A glutamine on one strand of the target, a TOBE domain protein from Kingella, meets the binder in two ways: its amide makes hydrogen bonds, and its side chain offers a surface to pack against. The binder is a helical minibinder of 81 residues.

Target sequence: MKSSARNQFAGTIRHIEEWPHLWRIEVECGMRTVYAHISSASAAALRPFVGQTAVVMVKAPSVIVVTDPLPFRLSAENQMTCTVRKVEKGAVNNVVALEDEYGHSLAAAITLHSSEYLDLHEGQEVLAMFNADQTTLAVL

Starting binder sequence: SPPKREGLKMAAKMKAKLAKGYPELGEEFEALAKKIVRQGKPDEALRKEQAAFRRKLEERVEGFDSNMEVDIQVIFELLAQ

Predicted structure:
Amino acid sequence: MKSSARNQFAGTIRHIEEWPHLWRIEVECGMRTVYAHISSASAAALRPFVGQTAVVMVKAPSVIVVTDPLPFRLSAENQMTCTVRKVEKGAVNNVVALEDEYGHSLAAAITLHSSEYLDLHEGQEVLAMFNADQTTLAVL
Amino acid sequence: SPPKREGLKMAAKMKAKLAKGYPELGEEFEALAKKIVRQGKPDEALRKEQAAFRRKLEERVEGFDSNMEVDIQVIFELLAQ
């Protein structure tokens, strides 16, 4: 499978919570659980099951980078302490290459203004987060 | 198991792909895959080894991207079963 999503997390489905219009999928990706939401219609088509290999995809613009979250509590189901590996400068957006505490790669696409405002630099510790409803699930 | 058997097929294909331009990386990939087959669910040391290998691929393999990275991750998930 080839995808334009810069963030792809391979793992095993460990929990499925069924709601009338929404299924909540927990995918164990190494040392980290990644959360995905799929519609009930997609669940009926995919028929996901516990123990199944899956990939959670999320686009780089859907990843939010936060430097000083406290005292706020954040609702994103996926939150990862990361180190900034590289800030790749582009014409419109910067791509921030991140690595979480378990060695997983993550990329965030943020505006040039946000990059300057946050003063992002290599080696900096940041919080990266994305909502489960911003993910797409692929199953094997 | 059918998932592990599929993982072994995919691993052989990935090794062959790497060996075309990067024979040493093909051998490292195979060695890492064998460790995963033996351990099943990787411990912290093996996970650090996987991360180090990913960084090596990112540095050395022309055209390395998220698709190649996830293909390797899927193989490792299947082999661990």

That glutamine is target Q8, and it faces binder helix 4. All structures and outcomes here are model predictions, so experiments might show something different. Each mutant carries one substitution in the binder and is compared with the parent sequence, meaning the best design so far.

Q: If V70A goes into the binder, is the complex predicted to be more or less stable?

A: About equally stable, so the parent sequence stays. V70, on helix 4, rests against target Q8 and V55. Alanine reaches only Q8, and binder S66 loses its hydrogen bonds to target A5 and Q8, yet these losses carry no clear cost.

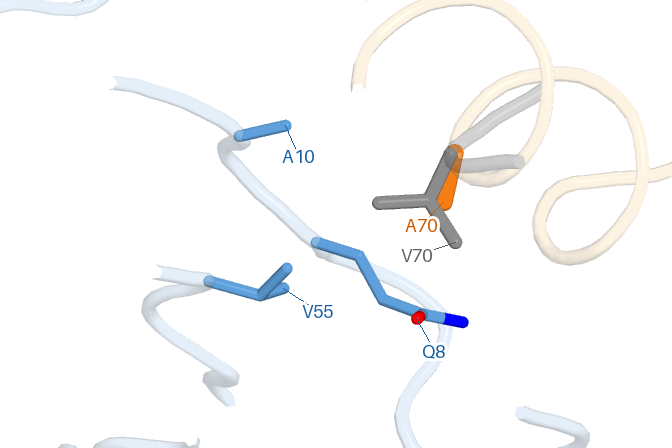
V70A beside target Q8, A10 and V55, with the old side chain gray, the new one orange and target residues blue. These views use one predicted model apiece and draw its polar contacts as dashes; the description keeps to bonds found in a majority of the models.

Q: Does K41H strengthen predicted binding?

A: No, it stays about the same. K41, in a binder loop, forms a salt bridge with target E28, whereas histidine only grazes target R14. That salt bridge appears dispensable.

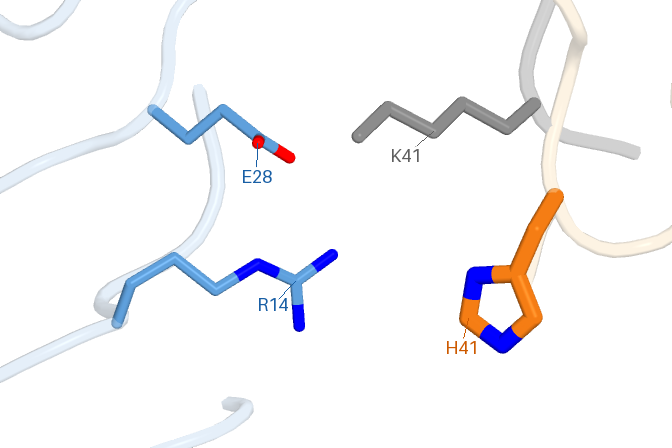
K41H with target R14 and E28.

Q: Can the R54L mutant out-bind the parent sequence in the model?

A: No, it ties. R54, on helix 3, pairs with target E99 and hydrogen-bonds to target S105 and the G103 backbone, but it also lies near the positive target R85. Leucine makes no lasting contact. Relief from repulsion may offset the lost bonds.

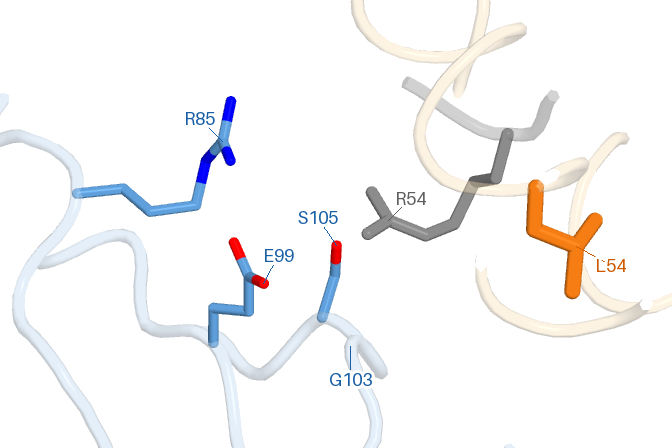
R54L near target R85, E99, G103 and S105.

Q: Briefly, what does E77G do to predicted binding?

A: It impairs it. E77, on helix 4, lies against target G11 and hydrogen-bonds to target T12. The mutant cannot be placed reliably on the target, so its contacts are unknown. Glycine removes the side chain and tends to loosen helices, and either could matter.

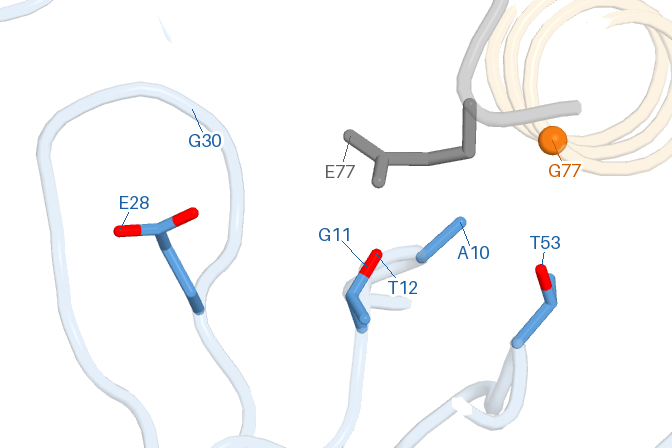
E77G and the target surface around A10, G11 and T12.

Q: Could Q73T give the binder a tighter predicted hold?

A: No, a far looser one. Q73, on helix 4, hydrogen-bonds to the backbone of target A10, and the mutant yields no trustworthy bound structure. Threonine is shorter and branches next to the backbone, a shape that may sit poorly in this helix.

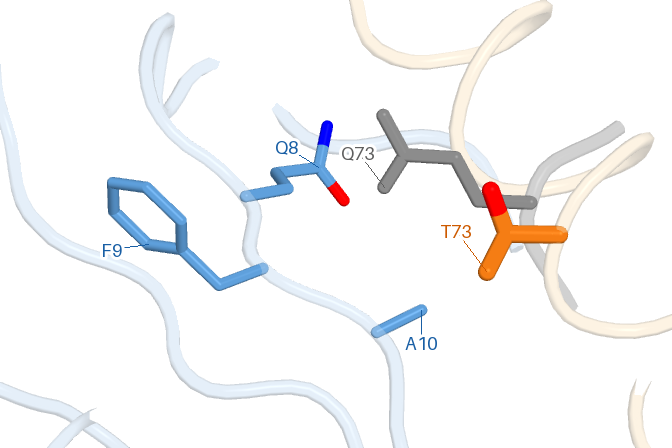
Q73T alongside target Q8, F9 and A10.

Q: What is the computed verdict on R54Q: tighter, looser or the same binding?

A: Looser. Glutamine replaces the arginine that reaches target E99, G103 and S105, and the mutant's placement is uncertain. Leucine gives up those same contacts without penalty, so their loss alone does not explain this result.

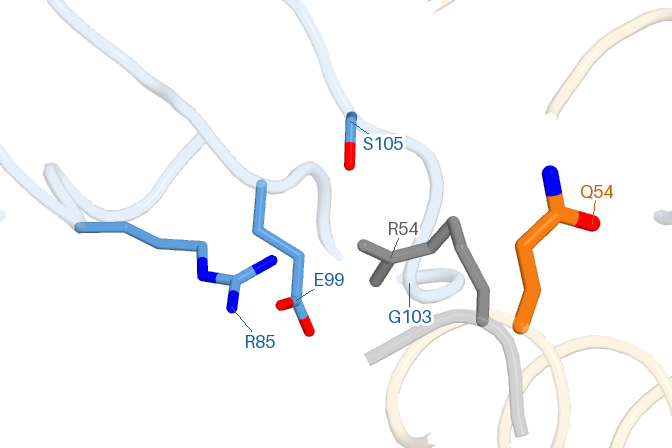
R54Q with target R85, E99, G103 and S105.

Q: With S66V in the binder, is the modelled complex more or less stable?

A: Less stable. S66, on helix 4, nestles against target R6 and hydrogen-bonds to target Q8 and the A5 backbone. No dependable structure emerges for the mutant, but valine lacks the hydroxyl and may be too bulky for this polar spot.

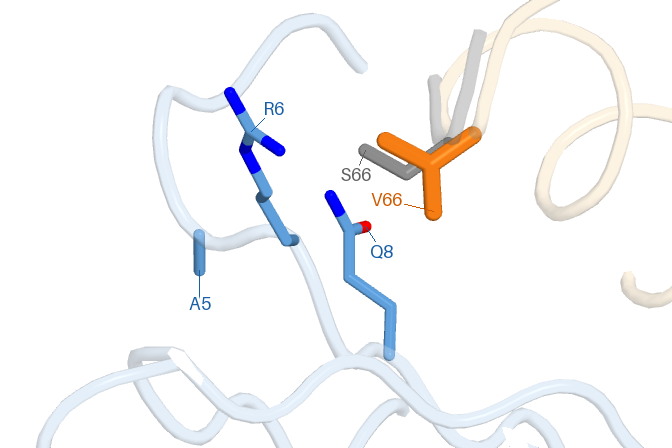
S66V next to target A5, R6 and Q8.

Q: Is R47L expected to strengthen binding to the target?

A: Yes, it strengthens predicted binding, and L47 joins the parent sequence. Arginine and leucine at this helix 3 position both lean on the target loop at G30 and M31. With the partners unchanged, the likely gain is a better chemical match: leucine covers a nonpolar patch without bringing a charge to it.

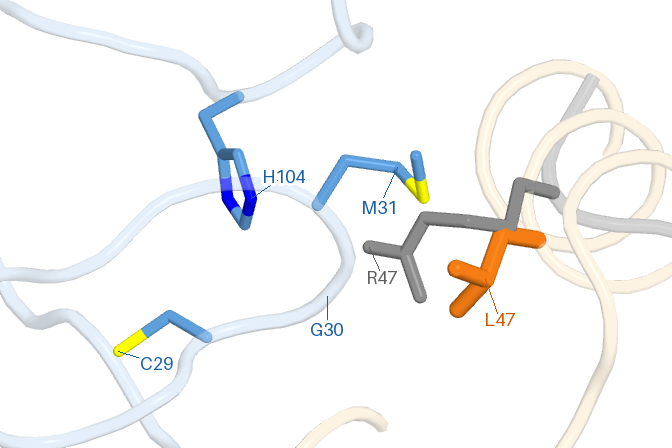
R47L by target C29, G30, M31 and H104.

Q: Can the E6R mutant out-bind this new parent sequence in the prediction?

A: Yes, it can, and R6 is carried forward. Binder E6, on helix 1, has no lasting target contact. Arginine just brushes target L140, while binder E77 gains packing against target A10. Such small changes do not clearly explain the improvement, which may be indirect.

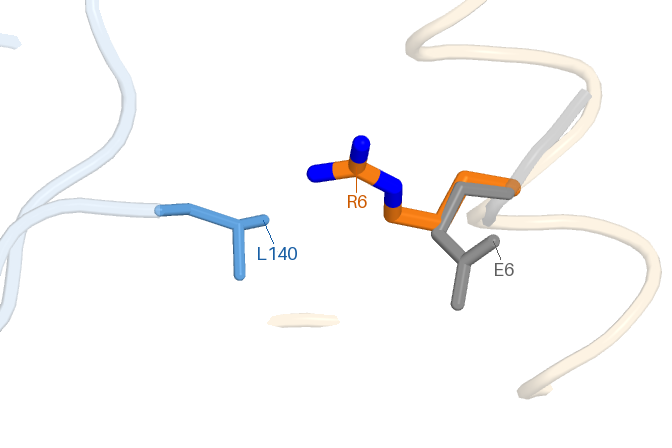
Binder substitution E6R with target L140.

Q: In short, how does V70L affect computed binding?

A: It impairs it. Leucine still touches target Q8 and V55, and binder E77 gains a hydrogen bond to the target T12 backbone. However, binder S66 loses its bonds to target A5 and Q8, and binder R54 comes off target S105. Alanine also disrupts the S66 bonds and is tolerated, so crowding by the larger leucine is the more plausible cause.

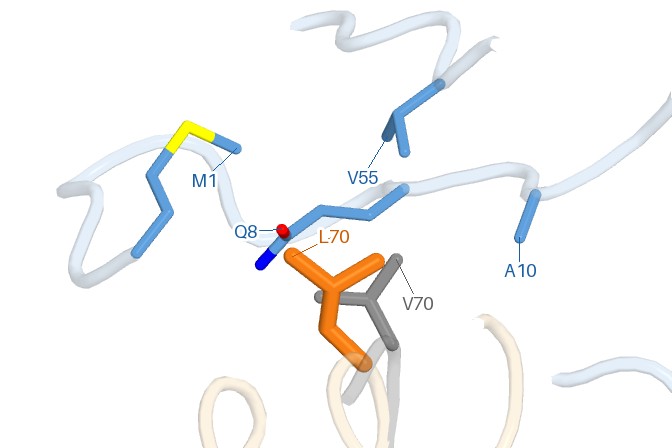
V70L among target M1, Q8, A10 and V55.

Q: Could E58R tighten the binder's modelled hold on the target?

A: Yes, it gives a far tighter predicted hold, and R58 is kept. E58, on helix 3, pairs with target R85 in the starting design but has no steady partner in the current parent sequence. Arginine forms a salt bridge with target E99, hydrogen-bonds to the target G103 backbone and lies against target S105.

Elsewhere, binder R54 lets go of target E99 and S105, binder A51 leaves target G103, and binder E44 and K48 settle onto target M31. Position 58 seems the better place from which to present a long, positive side chain to this acidic and polar patch.

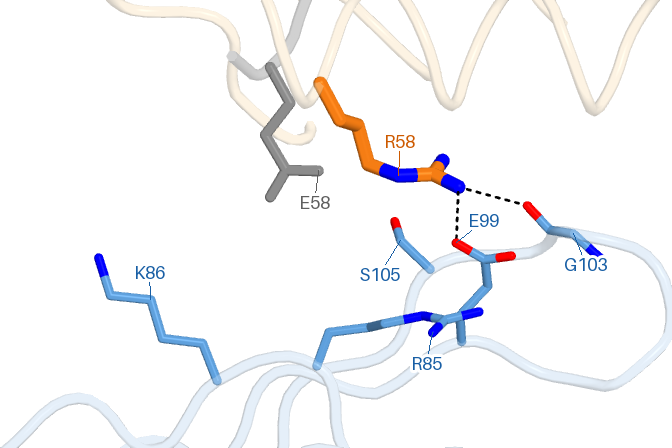
E58R with target R85, K86, E99, G103 and S105.

Q: What is the verdict on N67E: tighter, looser or the same predicted binding?

A: Far looser. N67, on helix 4, rests on target K2 and hydrogen-bonds to target Q8 and the S3 backbone. Glutamate only packs against target M1 and K2, and binder S66 loses its contacts with target A5, R6 and Q8. A new bond from binder D71 to the target M1 backbone does not compensate. Glutamate is longer and cannot donate hydrogen bonds, which probably upsets this network.

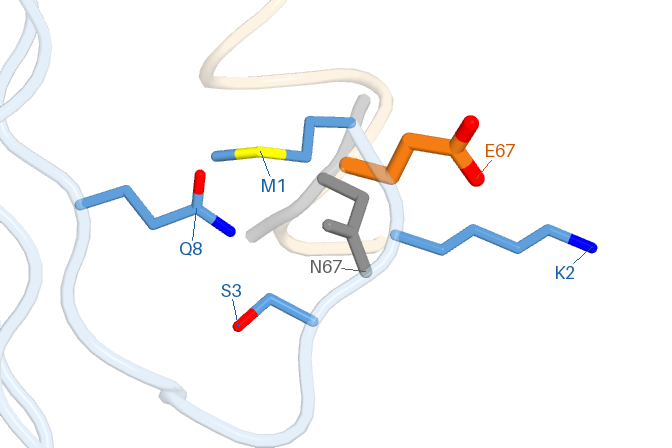
N67E beside target M1, K2, S3 and Q8.

Q: If L47R goes into the binder, is the complex expected to be more or less stable?

A: Less stable, so leucine stays. The restored arginine touches the same target residues, G30 and M31. This reversal supports the inference that the patch prefers a nonpolar partner, even with binder R6 and R58 in place.

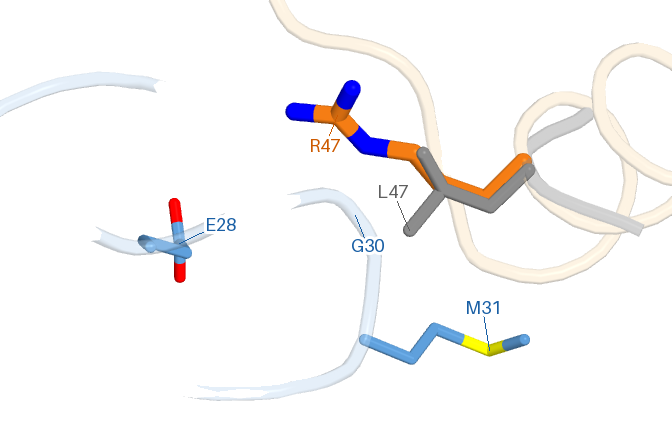
L47R near target E28, G30 and M31.

Q: Does N67P strengthen binding in the model?

A: No, predicted binding gets much weaker. Proline only skims target K2 and loses the bonds to target S3 and Q8. As with glutamate, binder S66 detaches while binder D71 bonds to the target M1 backbone. Two very different replacements thus suggest that the asparagine amide organizes this corner.

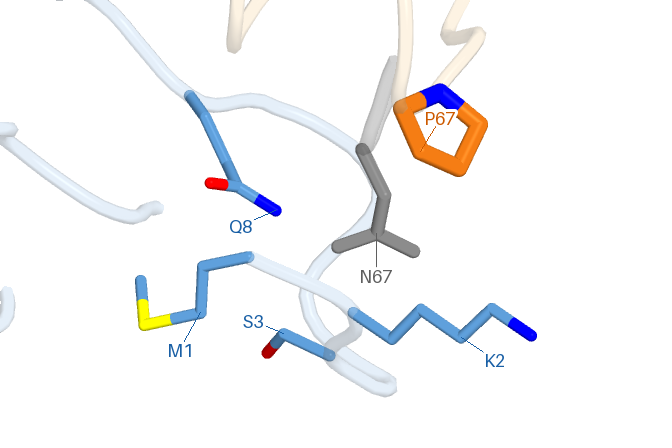
N67P with target M1, K2, S3 and Q8.

Q: Is the Q73L mutant predicted to out-bind the parent sequence?

A: No, it ties, and Q73 stays. In this parent sequence, the glutamine makes only glancing contact with target Q8, F9, A10 and H104, while leucine settles against H104. An amide is apparently unnecessary here. Leucine may suit the helix better than threonine does, though the two are tested in different parent sequences.

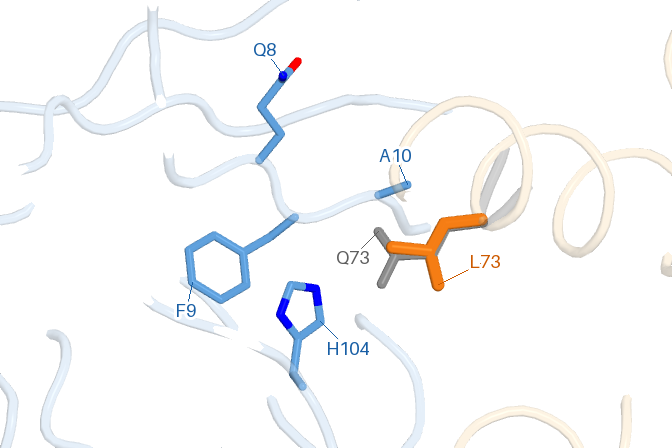
Q73L among target Q8, F9, A10 and H104.

Q: Briefly, what does E44K mean for modelled binding?

A: No clear effect. Either side chain at this helix 3 position lies against target M31, and in the mutant binder Q73 regains its bond to the target A10 backbone. The contact with M31 probably uses the carbon stretch of the side chain, whatever the charge at its tip.

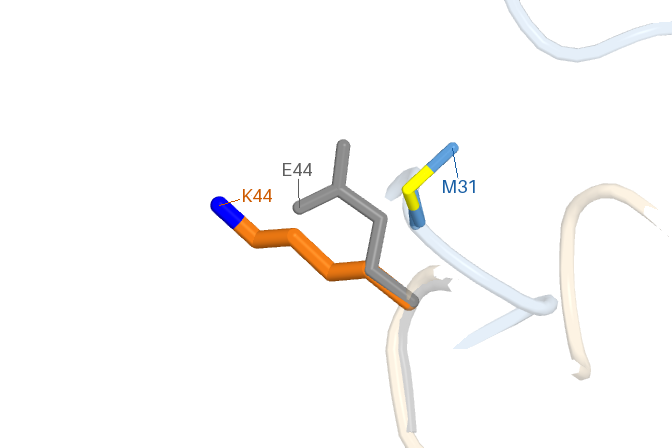
E44K next to target M31.

Q: Could V70A give the current parent sequence a tighter predicted hold?

A: No, the hold stays similar, and valine remains. Alanine again keeps target Q8 and loses target V55, this time without disturbing binder S66. Reaching V55 seems to add little in either background.

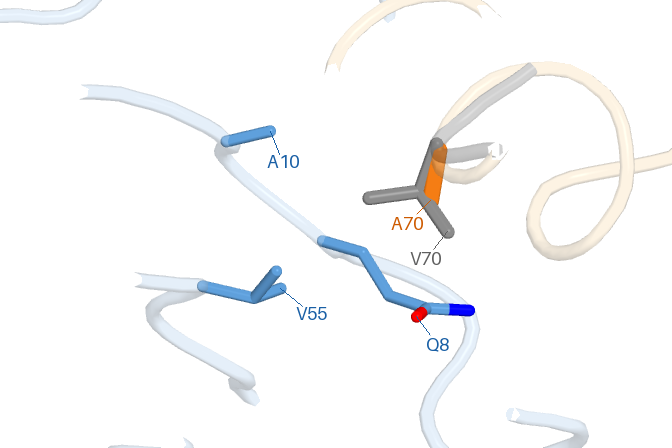
V70A in the current parent sequence, with target Q8, A10 and V55.

Q: And the computed verdict on V70L in this parent sequence: tighter, looser or the same?

A: Looser. Leucine keeps valine's partners, target Q8 and V55. Binder Q73 gains bonds to the backbone of target Q8 and A10, and binder E77 meets A10, but binder L78 loses target L140. The extra bulk may shift helix 4, and added contacts need not mean a better fit.

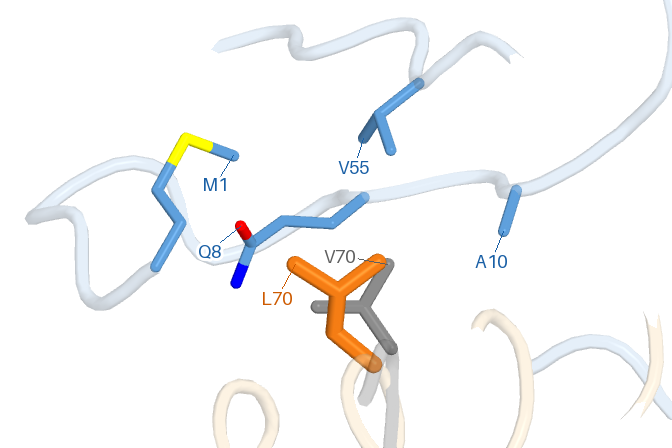
V70L in the current parent sequence, with target M1, Q8, A10 and V55.

The best design of the series combines E6R, R47L and E58R. It ranks far above the start in predicted binding, and its interface is modelled with confidence.

Final binder sequence: SPPKRRGLKMAAKMKAKLAKGYPELGEEFEALAKKIVRQGKPDEALLKEQAAFRRKLRERVEGFDSNMEVDIQVIFELLAQ

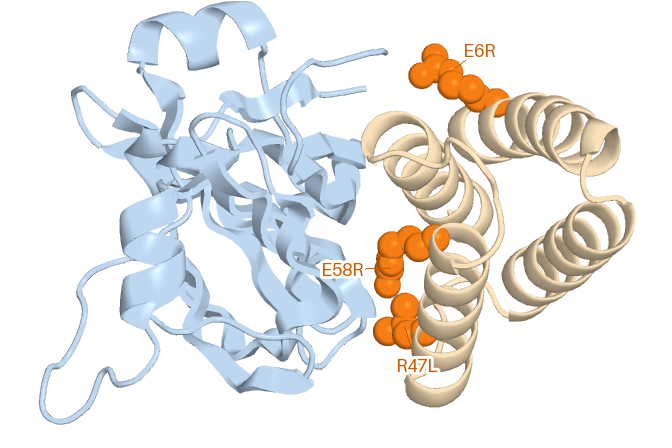
The final complex, with the target pale blue, the binder pale orange and side chains that differ from the start as orange spheres.

Against this target, the predictions favor a helix 4 with closely fitted polar side chains. Binder S66 and N67 supply short hydrogen-bonding groups for target Q8 and the nearby loop backbone, while binder E77 engages target G11 and T12. Position 70 suits a small nonpolar residue, valine or alanine, and position 73 accepts glutamine or leucine. Binder E69 and L78 also contact target S105 and L140, respectively, though no mutant tests them.

On helix 3, the predictions favor leucine at 47 against target G30 and M31, and especially arginine at 58 facing target E99. Arginine at binder position 6 helps for less obvious reasons. Positions 41 and 44 tolerate the substitutions tried, and 54 tolerates leucine but not glutamine. The other changes to avoid are arginine at 47, valine at 66, leucine at 70 and glycine at 77, with the largest predicted losses coming from glutamate or proline at 67 and threonine at 73.